Scientist: The surface to be covered is a set of strands, the end of a helix and nearby loops on a bacterial DUF1064 domain-containing protein. The binder is a nanobody.

The target sequence is: MRKRQKGTSKYGNKKTGGYDSRKEAKRAGELKMMMRAGLISNLREQVKYELIPAQYDMVGGKKKCIERSCSYIADFVYTDKYGNTIVEDTKGFRTEAYRIKKKLMLHIHGIKIREI

The starting nanobody is: QGQLVESGGGLVQPGGSLRLSCADAGDPYALNNAAWYRQAPGKERELVAKIDGGRITEYADFVKGRFTISRDNAKSTLYLQMNSLKPEDTAMYYCARLVVVYGDTTVAYWGQGTRVTVSA

Modelled complex:
Amino acid sequence: MRKRQKGTSKYGNKKTGGYDSRKEAKRAGELKMMMRAGLISNLREQVKYELIPAQYDMVGGKKKCIERSCSYIADFVYTDKYGNTIVEDTKGFRTEAYRIKKKLMLHIHGIKIREI
Amino acid sequence: QGQLVESGGGLVQPGGSLRLSCADAGDPYALNNAAWYRQAPGKERELVAKIDGGRITEYADFVKGRFTISRDNAKSTLYLQMNSLKPEDTAMYYCARLVVVYGDTTVAYWGQGTRVTVSA
């Protein structure tokens, strides 16, 4: 089977219409309709927020990456009619890694994720 | 505890340009969700532009493409590039750290401001 079946899904869920889950696909449709109606603006999908940058040290006299970067990928980011930036997460199942990243999003970026 | 410090203000002729800078020595995360505001004499403080860690930017309508907000993460510095300046842009410009909780955006704290004067 093709590589696309194992895509970049956060939990390995099957993709639905180019989205990681049926819930995400449904929410995308809702948000796009809201944007056409003028209720929200600046809709972006799969927005990357860096939490911890890649870390390097000298190993055997050479600079080496000893820890890869850690990021949160927000499913949807948009602006509501009051000018607030909304960061949404539509996971049907939330892992402990996600719970840690949620805490880091508030600490590092000042953003409390809206869970759908 | 963070303290935002703005710089780059000054006197400029109409049509000119300035680049404002903002840094915070005490809080390494202060500029990850940040904004520029301005306050003209006798007016309320108003949003000019904001940016977050997802590179999501928003501009006030009066900006009309003349200003660009940006951040240099390596230098931990927030910028506002102001082009095509008009006399009505004369104001004190403030850097602000933002927090978004439950969809509400609020200013956690302000810088002291840098003055921009646009006059013939």

How do they meet?

Colleague: All structures and binding effects here are computed, with no experiments behind them. Numbering is sequential along each chain, without an antibody scheme. Of the nanobody's binding loops, CDR1 lies against the target's helix at His107, Ile108 and His109. CDR2 covers target strand residues including Val47, Tyr49, Val77 and Thr79, while the CDR3 backbone hydrogen-bonds to the target's Asn84, Gly110 and Lys112. Each nanobody mutant is compared with the reference, meaning the best design so far.

Scientist: What does Asp52→Glu + Ile56→Val do?

Colleague: Predicted binding is far weaker. In the reference, Asp52 hydrogen-bonds to target Tyr49, and Ile56 rests against target Arg44, Val47 and Val77. Lengthening one side chain and shortening the other may spoil that fit, but the mutant cannot be placed reliably, and neither replacement can be blamed alone.

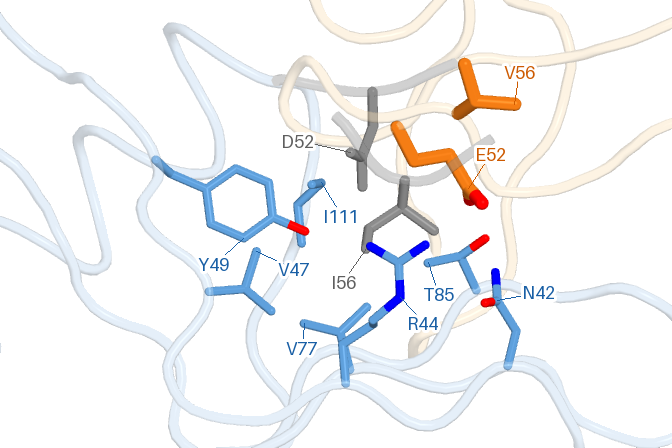
Asp52→Glu + Ile56→Val is laid onto the reference pose near target Arg44, Val47, Tyr49 and Val77, with old side chains gray, new ones orange and target residues blue. In every panel, a dashed line is a polar contact in that particular model; the text follows the consensus of the predictions, so the two can differ.

Scientist: And Gly54→Val?

Colleague: It is inferior by the score. The glycine only grazes target Val47, Lys48 and Tyr49. Branched valine may crowd them, though the mutant's position is uncertain.

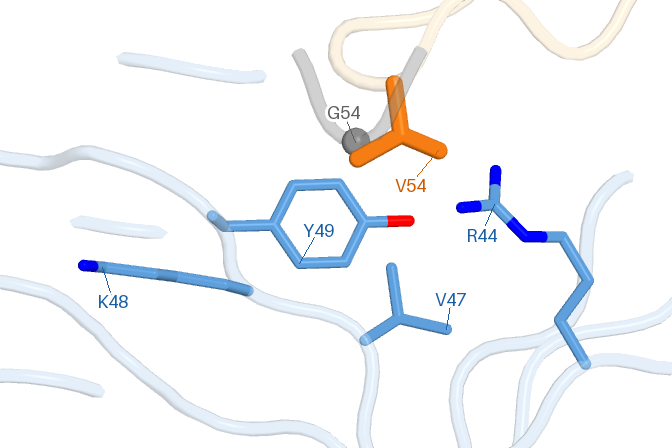
Gly54→Val is shown beside target Arg44, Val47, Lys48 and Tyr49.

Scientist: What about Lys50→Asn + Gly54→Met?

Colleague: That pair is far inferior by the score, with no dependable bound model. Asparagine may be too short to keep Lys50's hydrogen bond to the backbone of target Gly83, and methionine may be too bulky. Their effects cannot be separated.

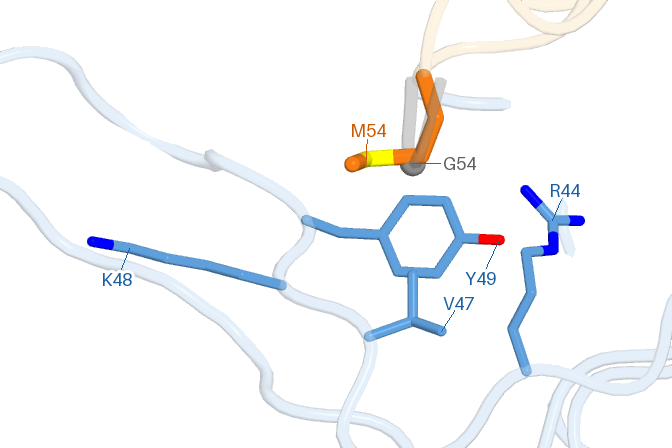
Gly54→Met is shown beside target Arg44, Val47, Lys48 and Tyr49.

Scientist: How does Arg55→Thr fare?

Colleague: Predicted binding is much weaker. The arginine has no lasting contact with the target and the mutant has no clear placement, so contacts do not explain this.

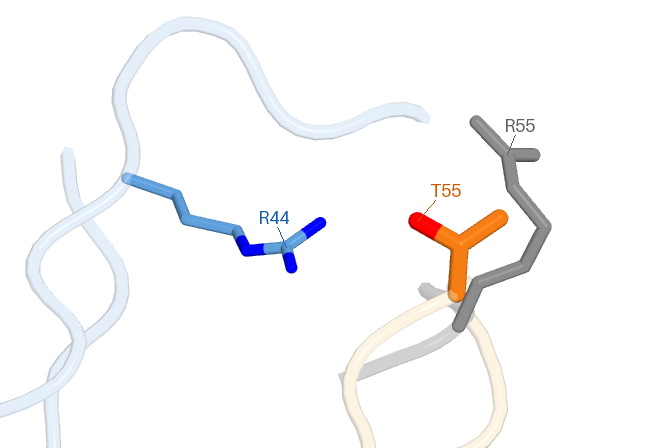
Arg55→Thr is shown with target Arg44.

Scientist: And Val99→Ser, in CDR3?

Colleague: It is inferior by the score, and its binding mode is unresolved. The valine only brushes target Gly110, so perhaps its role is to support the loop's shape.

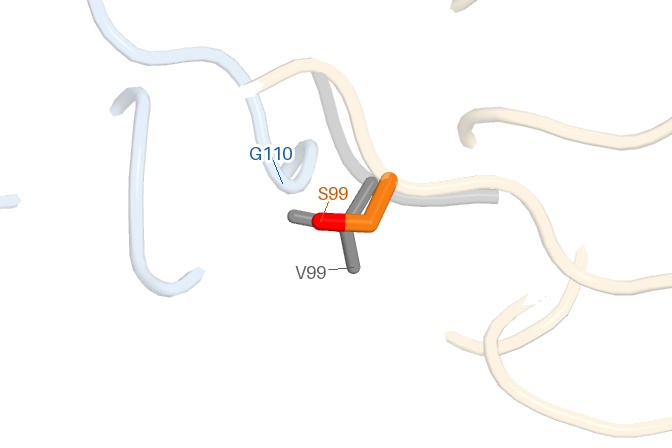
Val99→Ser is shown with target Gly110.

Scientist: What happens with Asn33→Tyr + Val99→Tyr?

Colleague: Computed binding is far weaker. Asn33, in CDR1, hydrogen-bonds to the backbone of target His109, and Val99 sits by target Gly110. Two large rings may not fit there, but no trustworthy complex emerges to confirm it.

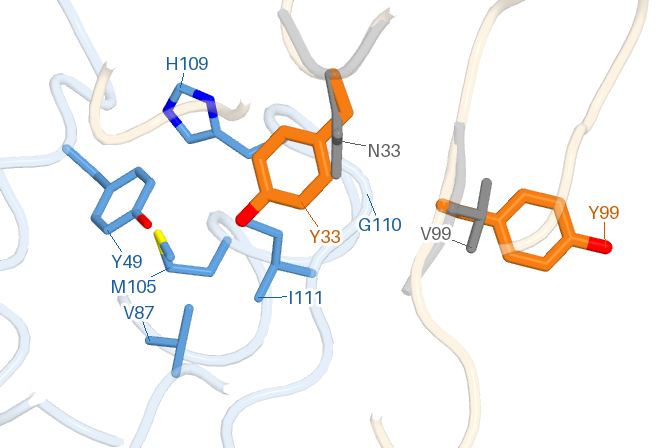
Asn33→Tyr + Val99→Tyr is laid onto the reference pose near target His109, Gly110 and Ile111.

Scientist: And Arg97→Trp?

Colleague: By the score it is far inferior, again without a reliable placement. This CDR3 arginine makes only glancing contact with target His107, too little to account for the loss.

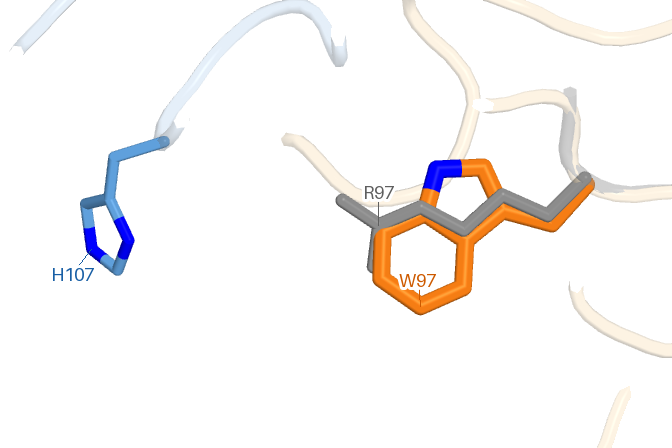
Arg97→Trp is laid onto the reference pose near target His107.

Scientist: What does Asn33→Ser give?

Colleague: Much weaker predicted binding. Serine is polar but shorter, and may not reach the backbone of target His109 as asparagine does. That is an inference, since the mutant's orientation is uncertain.

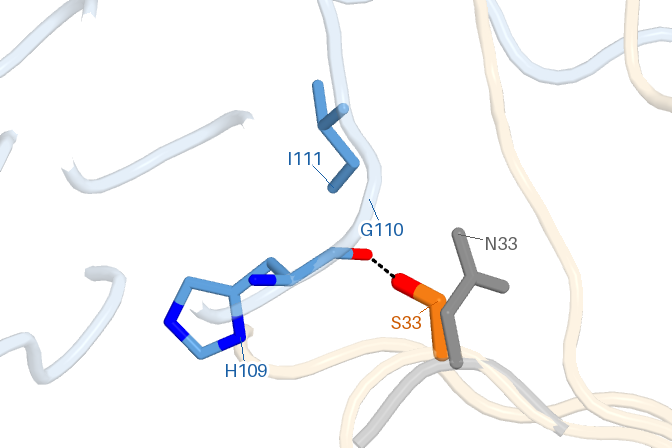
Asn33→Ser is shown with target His109, Gly110 and Ile111.

Scientist: And Gly54→Ala?

Colleague: Predicted binding is stronger, and this mutant becomes the reference. Where glycine hardly met the target strand, alanine settles against its Tyr49. A methyl group seems to fill a space too small for valine.

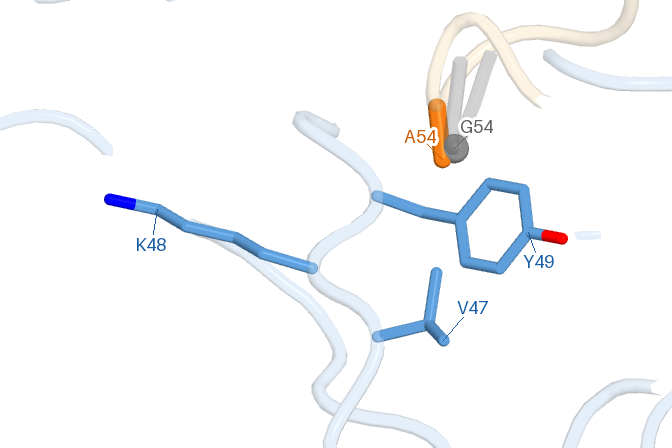
Gly54→Ala is shown beside target Val47, Lys48 and Tyr49.

Scientist: What about Asn33→Tyr on that background?

Colleague: It is inferior by the score. Tyrosine hydrogen-bonds to target Thr85 in place of asparagine's bond to the backbone of target His109. The new bond apparently does not repay the loss.

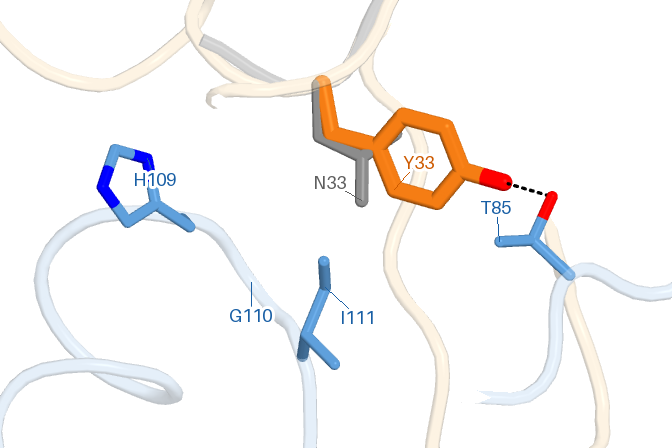
Asn33→Tyr is shown with target Thr85, His109, Gly110 and Ile111.

Scientist: How does Lys50→Arg compare?

Colleague: It is about level by the score, so lysine stays. Both positive side chains hydrogen-bond to the backbone of target Gly83. In this reference lysine also bonds to target Thr85, which arginine gives up at no evident cost.

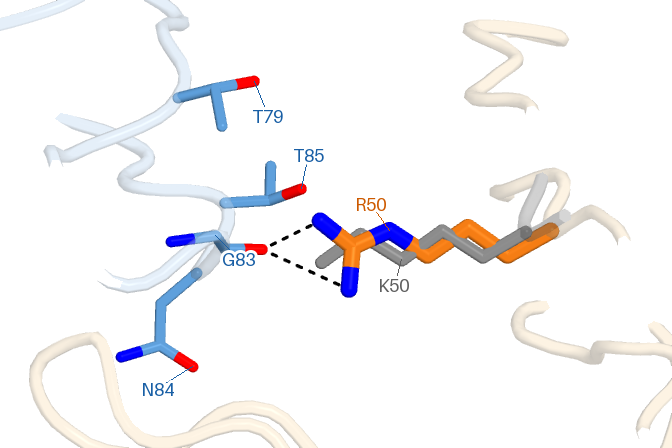
Lys50→Arg is shown with target Thr79, Gly83, Asn84 and Thr85.

Scientist: And Asp104→Ser?

Colleague: It is superior by the score and joins Ala54 in the reference. Either CDR3 residue merely skims target Asn84, so the contacts offer no explanation. Removing a negative charge or altering the loop's preferred shape might contribute.

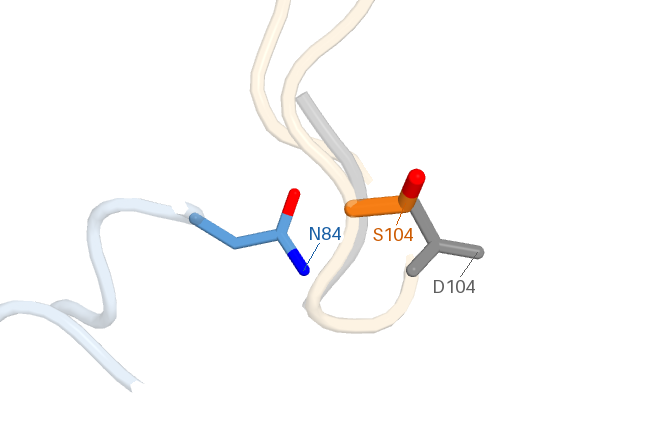
Asp104→Ser is shown with target Asn84.

Scientist: What does Val100→Thr do?

Colleague: Predicted binding is essentially unchanged, and valine stays. Both residues lie against target Ile111 and pair backbone to backbone with target Gly110 and Lys112, as their similar shapes would suggest. Elsewhere, nanobody Asn33 loses its bond to target His109, so that bond alone may not explain why replacing Asn33 is costly.

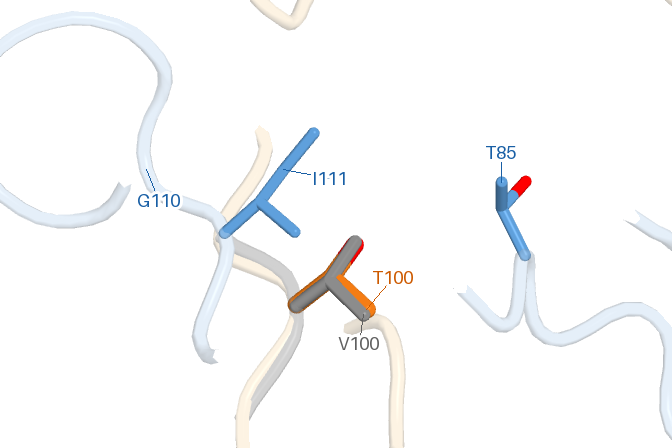
Val100→Thr is shown with target Thr85, Gly110 and Ile111.

Scientist: And Gly103→Ala?

Colleague: The score is about the same, so the reference keeps glycine. This CDR3 position trades a backbone hydrogen bond to target Asn84 for nonpolar contact with target Ile86, and the two may roughly cancel.

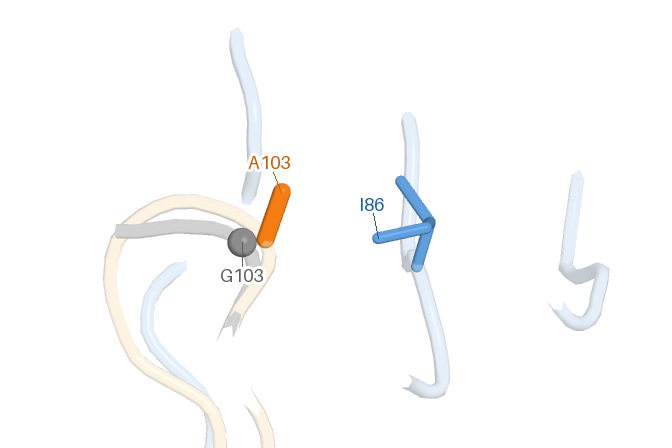
Gly103→Ala is shown with target Ile86.

Scientist: What about Glu58→Asn + Val100→Asn?

Colleague: Predicted binding is stronger, and both replacements enter the reference. In CDR2, Asn58 keeps glutamate's hydrogen bond to target Thr79 but no longer packs against it. Asn100 retains valine's contacts with target Gly110, Ile111 and Lys112. No new contact explains the gain. Shedding another negative charge could help, but neither replacement can be credited separately.

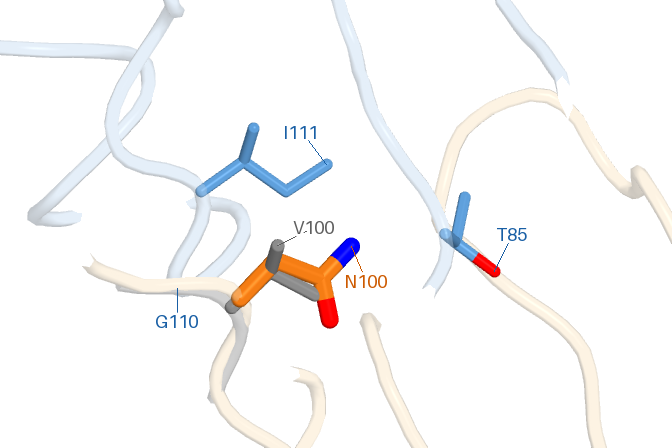
Val100→Asn is shown with target Thr85, Gly110 and Ile111.

Scientist: How does Tyr29→Arg + Asn100→Thr fare?

Colleague: It is inferior by the score. Tyr29, in CDR1, lies against target His107 and Ile108. Arginine keeps contact with that histidine and hydrogen-bonds to its side chain and backbone, but leaves the isoleucine. Thr100 preserves its position's contacts, while nanobody Asn33 again loses its bond to target His109. Lost nonpolar packing is a plausible cause, though either replacement could be responsible.

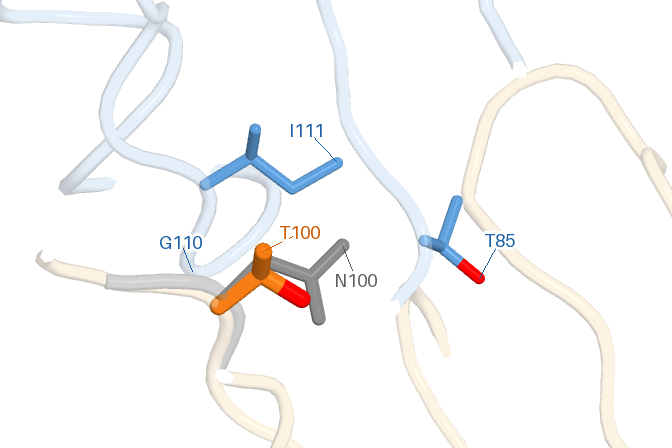
Asn100→Thr is shown with target Thr85, Gly110 and Ile111.

Scientist: And Thr105→Ala?

Colleague: Modelled binding is weaker. This CDR3 position keeps its backbone bond to target Asn84, but loses its packing there and its hydrogen bond to the backbone of target Thr85. Nanobody Lys50 also lets go of target Thr85, and nanobody Ile56 of target Val47. The nanobody's Asn58 and Asn100 gain bonds to target Thr85, apparently too little to compensate.

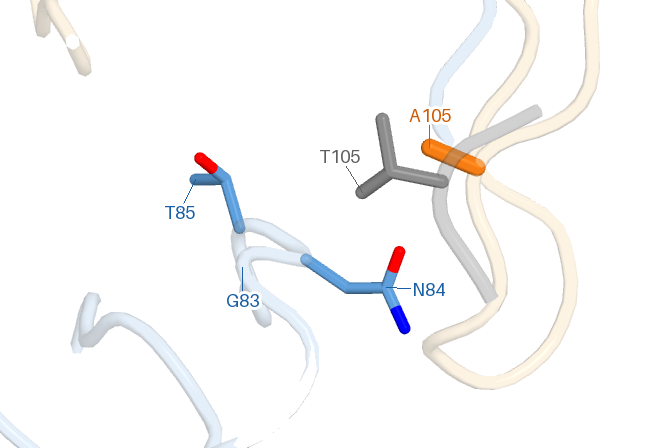
Thr105→Ala is shown with target Gly83, Asn84 and Thr85.

Scientist: Which design ranks highest overall?

Colleague: The one carrying Gly54→Ala + Glu58→Asn + Val100→Asn + Asp104→Ser. It is far superior to the start by the score, and its interface is predicted with confidence.

Its sequence is: QGQLVESGGGLVQPGGSLRLSCADAGDPYALNNAAWYRQAPGKERELVAKIDGARITNYADFVKGRFTISRDNAKSTLYLQMNSLKPEDTAMYYCARLVNVYGSTTVAYWGQGTRVTVSA

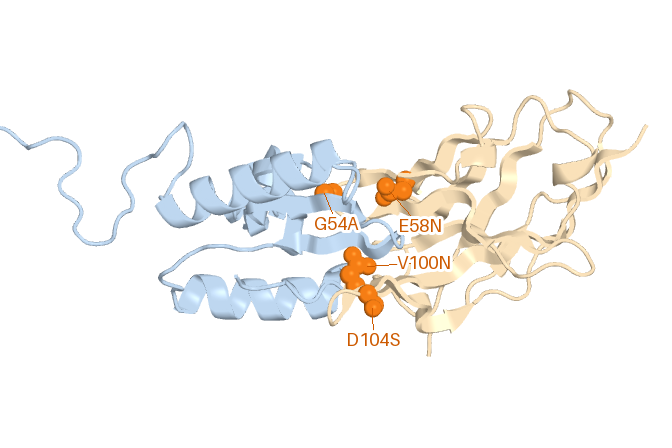
The whole final complex shows the target in pale blue and the nanobody in pale orange, with side chains that differ from the start as orange spheres.

Scientist: So what does this target want from a binder?

Colleague: At the target's helix, the predictions favor a nanobody with aromatic Tyr29 for packing and the amides of Asn32 and Asn33 for backbone hydrogen bonds. Across the strands, they favor lysine or arginine at nanobody position 50, Asp52 and small Ala54 against target Tyr49, and nonpolar Ile56 against target Val47 and Val77. In CDR3, they favor backbone pairing at position 100, serine over aspartate at 104, and a threonine at 105 that both packs and hydrogen-bonds. Asparagines at nanobody positions 58 and 100 are favored as a pair.

They argue against bulk at nanobody position 54, serine or tyrosine at 33, and alanine at 105. They also favor keeping the nanobody's Arg55, Arg97 and Val99, where the replacements tried are costly even though these residues make little or no contact with the target.